# A nanobody against a cyanobacterial anti-sigma factor antagonist

The surface covered by this nanobody combined a helical face with an extended stretch of loop, offering greasy side chains, polar ones and exposed backbone. It belonged to an anti-sigma factor antagonist from Cyanophyceae.

Target: MELLILTPATQESYGQPPTTITLPMTRLDSTQVTGFKQQYEAQVAGQACHLGIDLSRVEFLDSAGLGALVACHKHVRALGGQMGLIAPRNVILRLLQMTSLDKVLMVYASSEDFANNVGT

Starting nanobody: QVQLQESGGGLVQAGGSLRLSCAASGSISSIHSMDWDRQAPGKQRELVATISSGGSTEYADSVKGRFTISRDNAKNTVYLQMNSLKPEDTAVYYCNAVILLRLGRLRLYWGQGTQVTVSS

Predicted structure:
């Protein structure tokens, strides 16, 4: 039975479910951003998906790290998904708010909150 | 809106004690955590102590065994009991609150700080 050739639906039909990666490092700086990029690119695998970045272990974030988070946001958005930051420590949350990046990089309390509310 | 007001700072001799208070006011619906951080002249701000809504606490290594964070939910107030003070504890101490908003989002609020000076 080969009569039906299923045409892909619109790009909105090919997304992955929301997923989260947990950053293992305490410092996201210039020494760590290449590894971070490789990790999130592998996770999304060129597909539309909502991606959460769990920052609960991160204690320090410099301009290279901030740039990497913005680059991740742009990458996910270009594929049709939305990015979220999960459980940042207070020093990181303060940095995001003082730089106004919290208005671009949505911050969630947990991966469950991200999965339940992203895209709404 | 949430507003935080610190009090209890002052001048104390080494080996002495102080109790800081932080009163939260305004539209407070759900507090994810409250903490104290400090900044000494010429140094970066550092976390001193944190307390979650469930009462779990965490301390910087430099203050463990000497400082105790606690909260009074009825008064929306967090305290920092500082014992065995050392000159290196001299800093402006800031109270912070992380508020859980709708859609699982987080926002940080902070006070203006209170000066603690420990003389040798």
């Amino acid at each position: 039975m080969e009569l039906l050739i299923l045409t892909p639906a619109t790009q909105e039909s090919y997304g992955q479910p929301p997923t989260t990666i947990t950053l293992p490092m305490t410092r996201l700086d210039s020494t760590q951003v290449t590894g971070f990029k490789q990790q999130y690119e592998a996770q999304v695998a060129g597909q539309a998906c909502h991606l959460g970045i769990d920052l609960s272990r991160v204690e320090f974030l410099d301009s290279a790290g901030l740039g990497a988070l913005v680059a991740c946001h742009k990458h996910v958005r270009a594929l049709g998904g939305q990015m979220g930051l999960i459980a940042p420590r207070n020093v990181i949350l303060r940095l995001l708010q003082m730089t106004s990046l919290d208005k671009v990089l949505m911050v969630y309390a947990s991966s469950e909150d991200f999965a339940n509310n992203v895209g709404t | 809106q949430v507003q935080l007001q610190e009090s209890g700072g002052g001048l104390v001799q080494a080996g002495g004690s102080l109790r800081l208070s932080c009163a939260a006011s305004g539209s407070i619906s759900s507090i994810h955590s409250m903490d104290w951080d400090r900044q000494a002249p010429g140094k970066q701000r550092e976390l001193v102590a944190t307390i979650s809504s469930g009462g779990s606490t965490e301390y910087a290594d430099s203050v463990k065994g000497r400082f105790t964070i606690s909260r009074d939910n009825a008064k929306n107030t967090v305290y920092l009991q500082m014992n065995s003070l050392k000159p290196e504890d001299t800093a402006v101490y800031y109270c912070n609150a992380v508020i859980l908003l709708r859609l699982g989002r987080l926002r940080l609020y902070w006070g203006q700080g209170t000066q603690v000076t420990v003389s040798s």

Every structure and outcome we will look at came from prediction, and none from the bench. Residues are numbered sequentially along each chain, without an antibody numbering scheme.

At the outset, the binder's CDR3 ran from the target's helical Leu93, Arg94 and Gln97, along its Met106 to Ala109 stretch, to its Asn117. Each step made replacements in the baseline, the best design up to that point.

## The helical face and the neighboring loop

We began with D35S and L108P, and the verdict was a large predicted destabilization of binding. Binder Asp35, in CDR1, had hydrogen-bonded to target Asn90. Binder Leu108, in CDR3, had rested against target Leu93 and Arg94, with its backbone bonded to Gln97. The variant found no reliable pose. Proline restricts the backbone and serine has a short reach, so either could have been responsible.

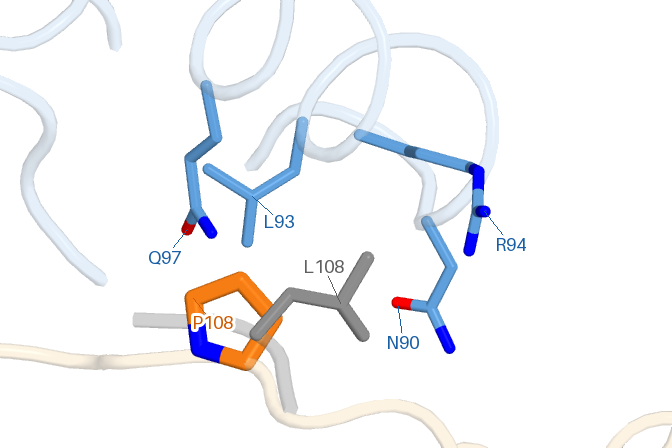
L108P is overlaid on the earlier pose near target Asn90, Leu93, Arg94 and Gln97, with the old side chain gray, the new one orange and target residues blue. These views use one predicted model apiece and draw its polar contacts as dashes; the discussion ignores those that don't recur across predictions.

Grafting R105L and R107L onto the baseline greatly loosened its predicted grip. Binder Arg105 had lain against target Met106 and Tyr108, while binder Arg107 had touched Gln97 and formed a salt bridge with Asp102. With both CDR3 arginines turned into shorter, uncharged leucines, no dependable complex emerged, and the two effects could not be separated.

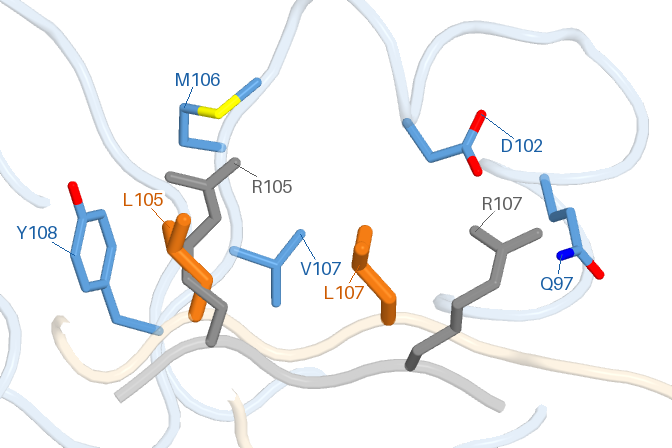
R105L and R107L are shown with target Gln97, Asp102, Met106 and Tyr108.

In the presence of D35H and L100V, predicted binding appeared enhanced. Binder His35 kept the hydrogen bond to target Asn90 and added packing against it, as a polar ring can. In CDR3, Val100 settled against target Ala109, which the leucine had only grazed. Binder Leu106 also exchanged its contact with target Tyr108 for Pro88, Leu93 and Val107. A closer fit probably explained the gain, and both replacements entered the baseline.

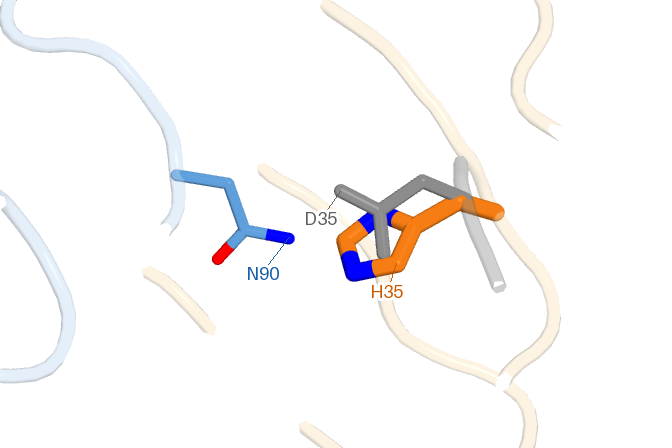
D35H is shown beside target Asn90.

Next came R105Y and R107L, which were predicted to destabilize binding. Binder Tyr105 still lay against target Met106 and Tyr108, but lacked the hydrogen bond that the arginine made in this baseline to the backbone of target Val107. Binder Leu107 had no lasting contact. New hydrogen bonds elsewhere did not compensate, and packing alone may have been too little at binder position 105.

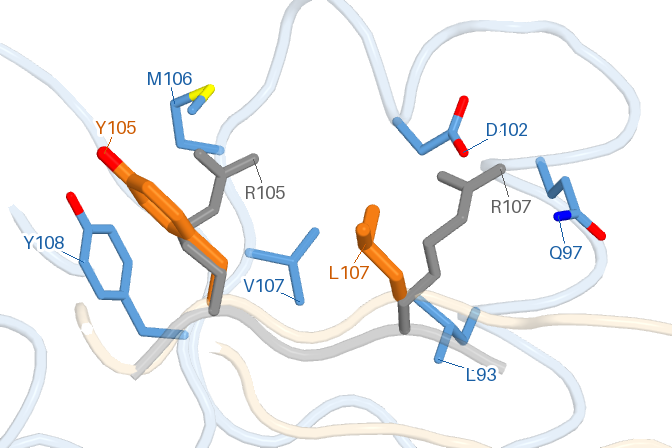
R105Y and R107L are shown with target Gln97, Asp102, Met106, Val107 and Tyr108.

## Along the target's exposed backbone

Adding L103Y and R105N to the baseline weakened its modelled hold. Binder Leu103, in CDR3, had met target Asn117 through both packing and a backbone hydrogen bond, whereas the tyrosine merely brushed that area. Binder Asn105 kept target Tyr108 but lost Met106 and the bond to Val107, perhaps for lack of reach. The backbone pairing of binder Gly104 with target Ala109 also disappeared, suggesting that the loop had shifted.

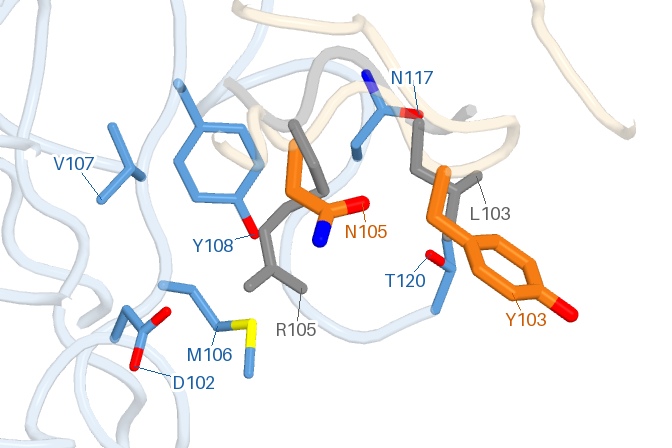
L103Y and R105N are shown with target Met106, Val107, Tyr108, Asn117 and Thr120.

With V98W and G104I, predicted binding appeared sharply diminished. In CDR3, Val98 had sat against target Leu93, and Gly104 had paired with the backbone of target Ala109. The variant could not be placed with confidence. Tryptophan may have crowded the helix, or branched isoleucine may have disfavored a loop shape that glycine allowed.

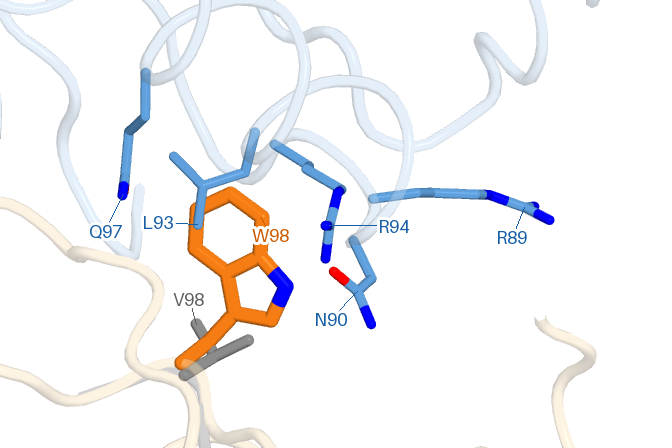
V98W is overlaid on the earlier pose near target Asn90, Leu93 and Arg94.

The following step, L103G with L106Y, was strongly destabilizing in the prediction. Binder Gly103 retained the backbone bond to target Asn117 but lost the packing. Binder Tyr106 preserved all the leucine's contacts, including backbone pairing with target Val107, and added Tyr108. These contacts did not explain so large a decline, though a more flexible loop or a crowded ring might have contributed.

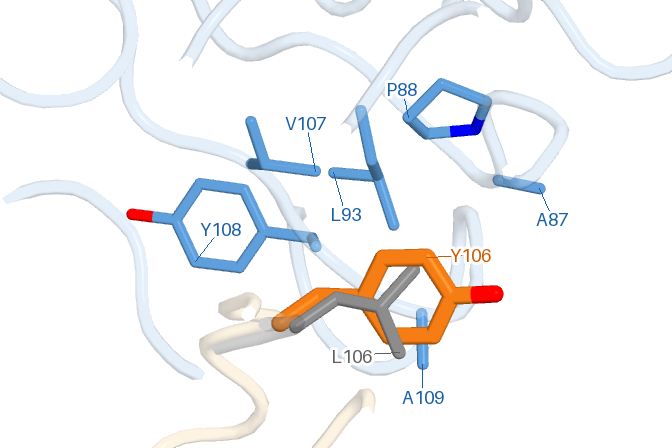
L106Y is shown among target Pro88, Leu93, Val107, Tyr108 and Ala109.

## Around target Gln97 and Asn117

Grafting on R107K and L108F greatly loosened the predicted grip. No trustworthy pose remained to replace the baseline's contacts with target Leu93, Arg94, Gln97 and Asp102. Since lysine preserved the positive charge, suspicion fell on the larger, flatter phenylalanine against the helix, although it was never tested alone.

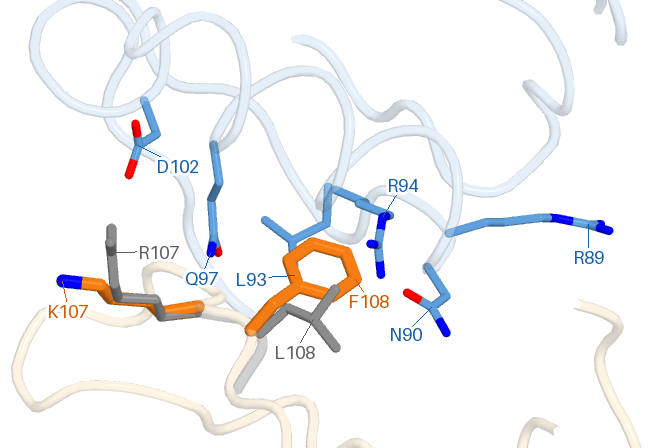
R107K and L108F are overlaid on the earlier pose near target Leu93, Arg94, Gln97 and Asp102.

In the presence of R107F and L108T, modelled binding again appeared much diminished, and the binder had no convincing placement. Phenylalanine could not form a salt bridge with target Asp102. Threonine, shorter and more polar than leucine, was probably a poorer cover for target Leu93 and the hydrocarbon stem of Arg94.

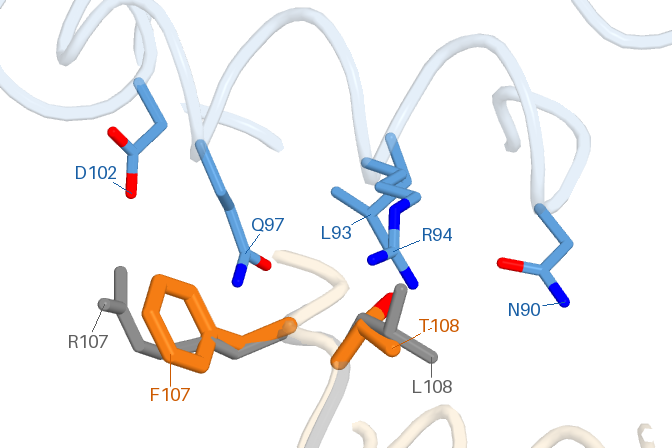
R107F and L108T are overlaid on the earlier pose near target Leu93, Arg94, Gln97 and Asp102.

For L103Y with L108I, the predicted verdict was destabilizing. Binder Ile108 kept the leucine's helix contacts and added packing on target Gln97. Binder Tyr103 touched target Asn117 but lost the backbone bond, and binder Arg107 lost its salt bridge. With the helix still covered, the trouble may have lain with the tyrosine.

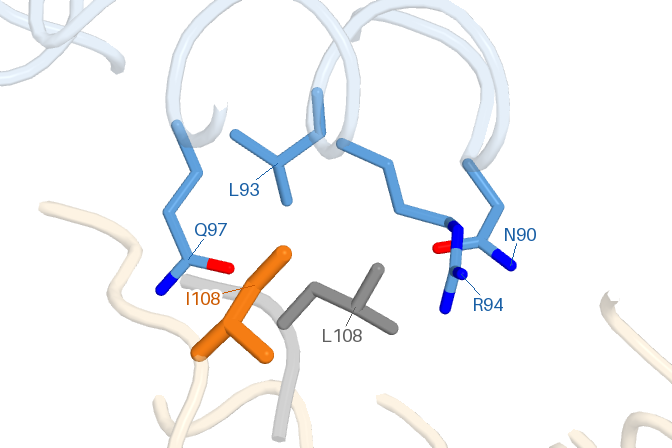
L108I is shown against target Leu93, Arg94 and Gln97.

Putting L103D and L106Q into the baseline weakened its predicted hold considerably, leaving no reliable complex. Binder Leu106 had occupied a greasy patch formed by target Pro88, Leu93, Val107 and Ala109, where glutamine's amide would probably be costly to bury. Aspartate, meanwhile, offered little hydrocarbon to lay against target Asn117.

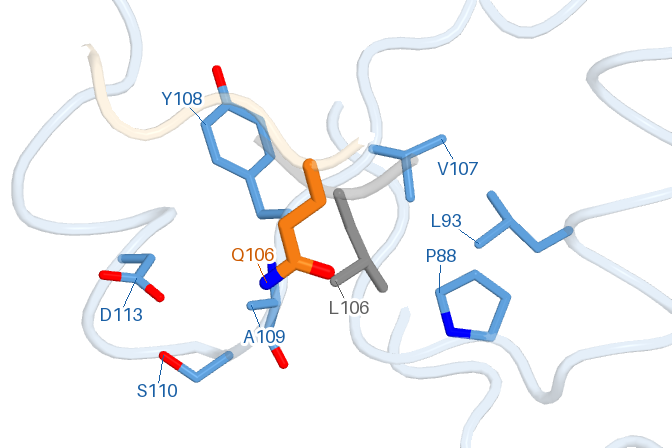
L106Q is overlaid on the earlier pose among target Pro88, Leu93, Val107, Tyr108 and Ala109.

With L103K and L106V, predicted binding appeared essentially unaffected. Binder Lys103 kept both the packing and the backbone bond at target Asn117, and also bonded to the backbone of Thr120. Its long stem apparently stood in for leucine. Binder Val106 gave up target Pro88 and Leu93 and gained Tyr108, while staying paired with Val107. The salt bridge from binder Arg107 vanished too, hinting that it was dispensable. The baseline stayed as it was.

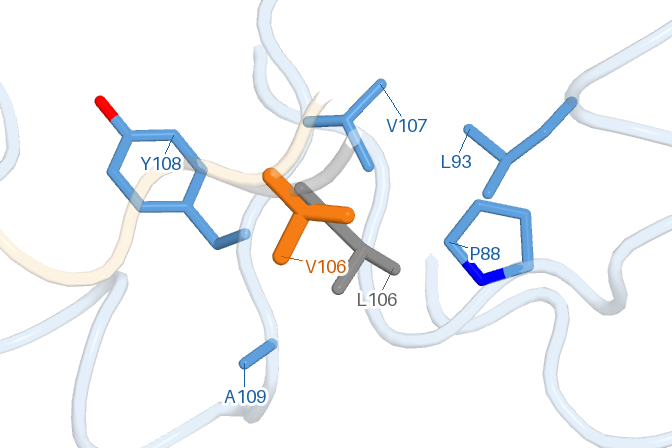
L106V is shown among target Pro88, Leu93, Val107, Tyr108 and Ala109.

We then came to R107Y and L108G, computed to be destabilizing for binding. Both new residues only skimmed the target near Asp102, and glycine had no side chain to cover Leu93. Binder framework residues picked up contacts with target Asn90 and Arg94, while the hydrogen bonds from binder His35 and Leu103 were lost. The nanobody seemed to have slid into another pose.

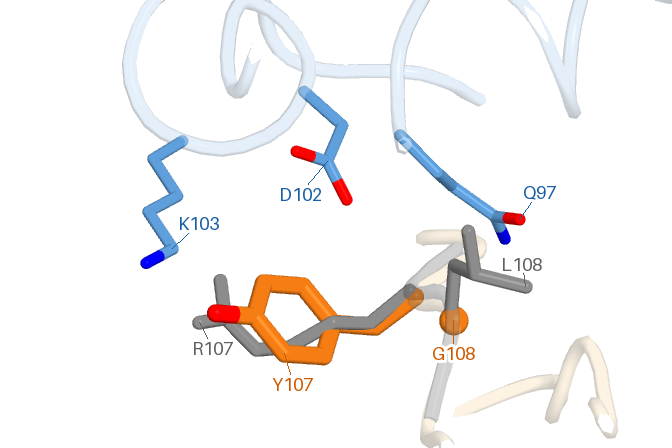
R107Y and L108G are shown near target Gln97, Asp102 and Lys103, with the old binder overlaid on the new pose.

## The rim of the interface

Grafting H32E in CDR1 and E58N in CDR2 onto the baseline improved its predicted grip. Neither position had a lasting target contact before or after. Elsewhere, binder Asn96 gained a hydrogen bond to target Arg94, and binder Val98 lost touch with Leu93. That bond had also appeared in poorer variants, so the contacts did not explain the gain. Both replacements were carried forward.

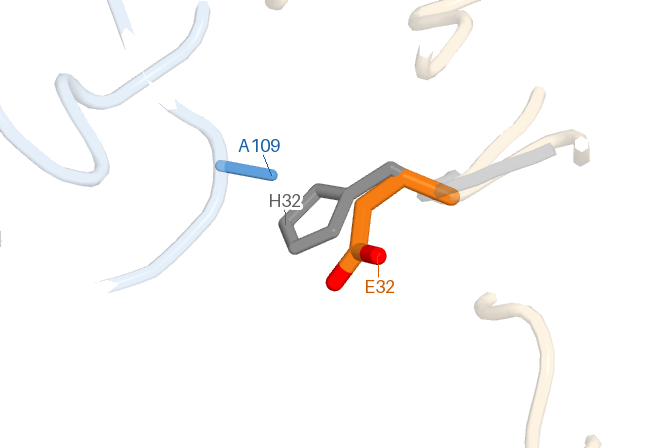
H32E is shown with target Ala109.

In the presence of S29V and R107E, modelled binding appeared enhanced. Position 29, in CDR1, stayed clear of the target, and binder Glu107 gave up the arginine's contacts with target Gln97 and Asp102. However, binder Val98 returned to target Leu93, and framework Trp110 leaned on target Arg94 and hydrogen-bonded to Gln97. Better seating on the helix may have helped, and the salt bridge was evidently not required. Both replacements joined the baseline.

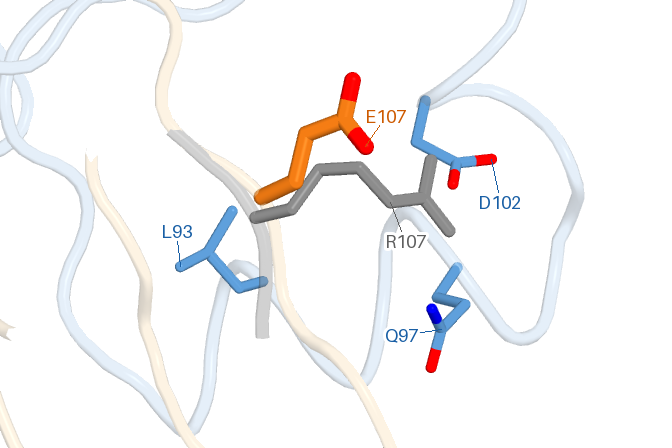
R107E is shown with target Leu93, Gln97 and Asp102.

The replacements L103Y and R105S were predicted to be severely destabilizing. No credible pose survived to preserve the contacts with target Asn117 and the Met106 to Tyr108 stretch. Serine was probably too short to do arginine's work, and tyrosine at binder position 103 had already accompanied loss of the backbone bond to target Asn117.

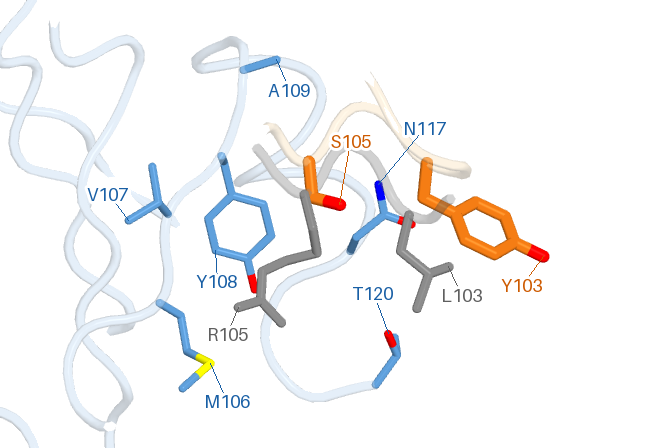
L103Y and R105S are overlaid on the earlier pose near target Met106, Val107, Tyr108 and Asn117.

## What this surface wanted

The best design carried S29V, H32E, D35H, E58N, L100V and R107E. Its interface was confidently modelled, and its predicted binding was far better than at the start.

Final nanobody: QVQLQESGGGLVQAGGSLRLSCAASGSIVSIESMHWDRQAPGKQRELVATISSGGSTNYADSVKGRFTISRDNAKNTVYLQMNSLKPEDTAVYYCNAVIVLRLGRLELYWGQGTQVTVSS

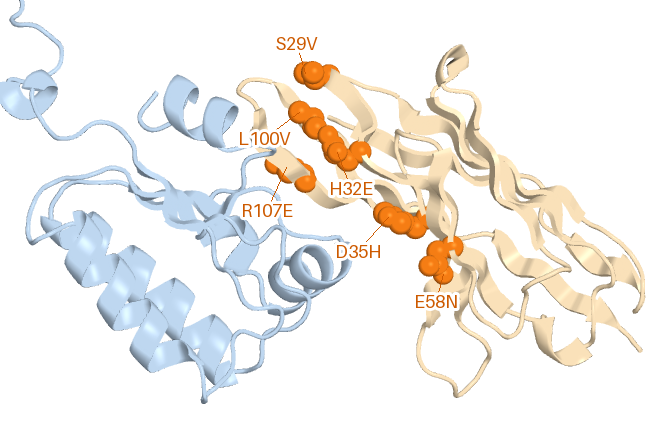
The whole final complex is shown with the target pale blue, the binder pale orange and side chains that differ from the start as orange spheres.

The predictions favored a CDR3 that paired backbone to backbone with the target, binder Gly104 with Ala109 and binder Leu106 with Val107. Between them, binder Arg105 supplied both packing and a hydrogen bond, and every variant that replaced it fared worse. Binder position 106 suited a modest aliphatic side chain, and position 103 suited leucine or lysine against target Asn117.

On the helix, the predictions favored binder Val98 and Leu108 over target Leu93, while binder Val100 covered Ala109 nearby. Target Arg94 ended with a salt bridge to framework Asp37, a hydrogen bond to binder Asn96 and packing from Trp110, which also bonded to Gln97. Binder His35 arrived in an improving step but was not among the final contacts, and position 107 needed no positive charge.

Because replacements always came in pairs, the warnings remained inferences. The predictions favored avoiding bulk at binder positions 98 and 104, tyrosine, glycine or aspartate at 103, aromatic or polar side chains at 106, and departures from Arg105 and Leu108.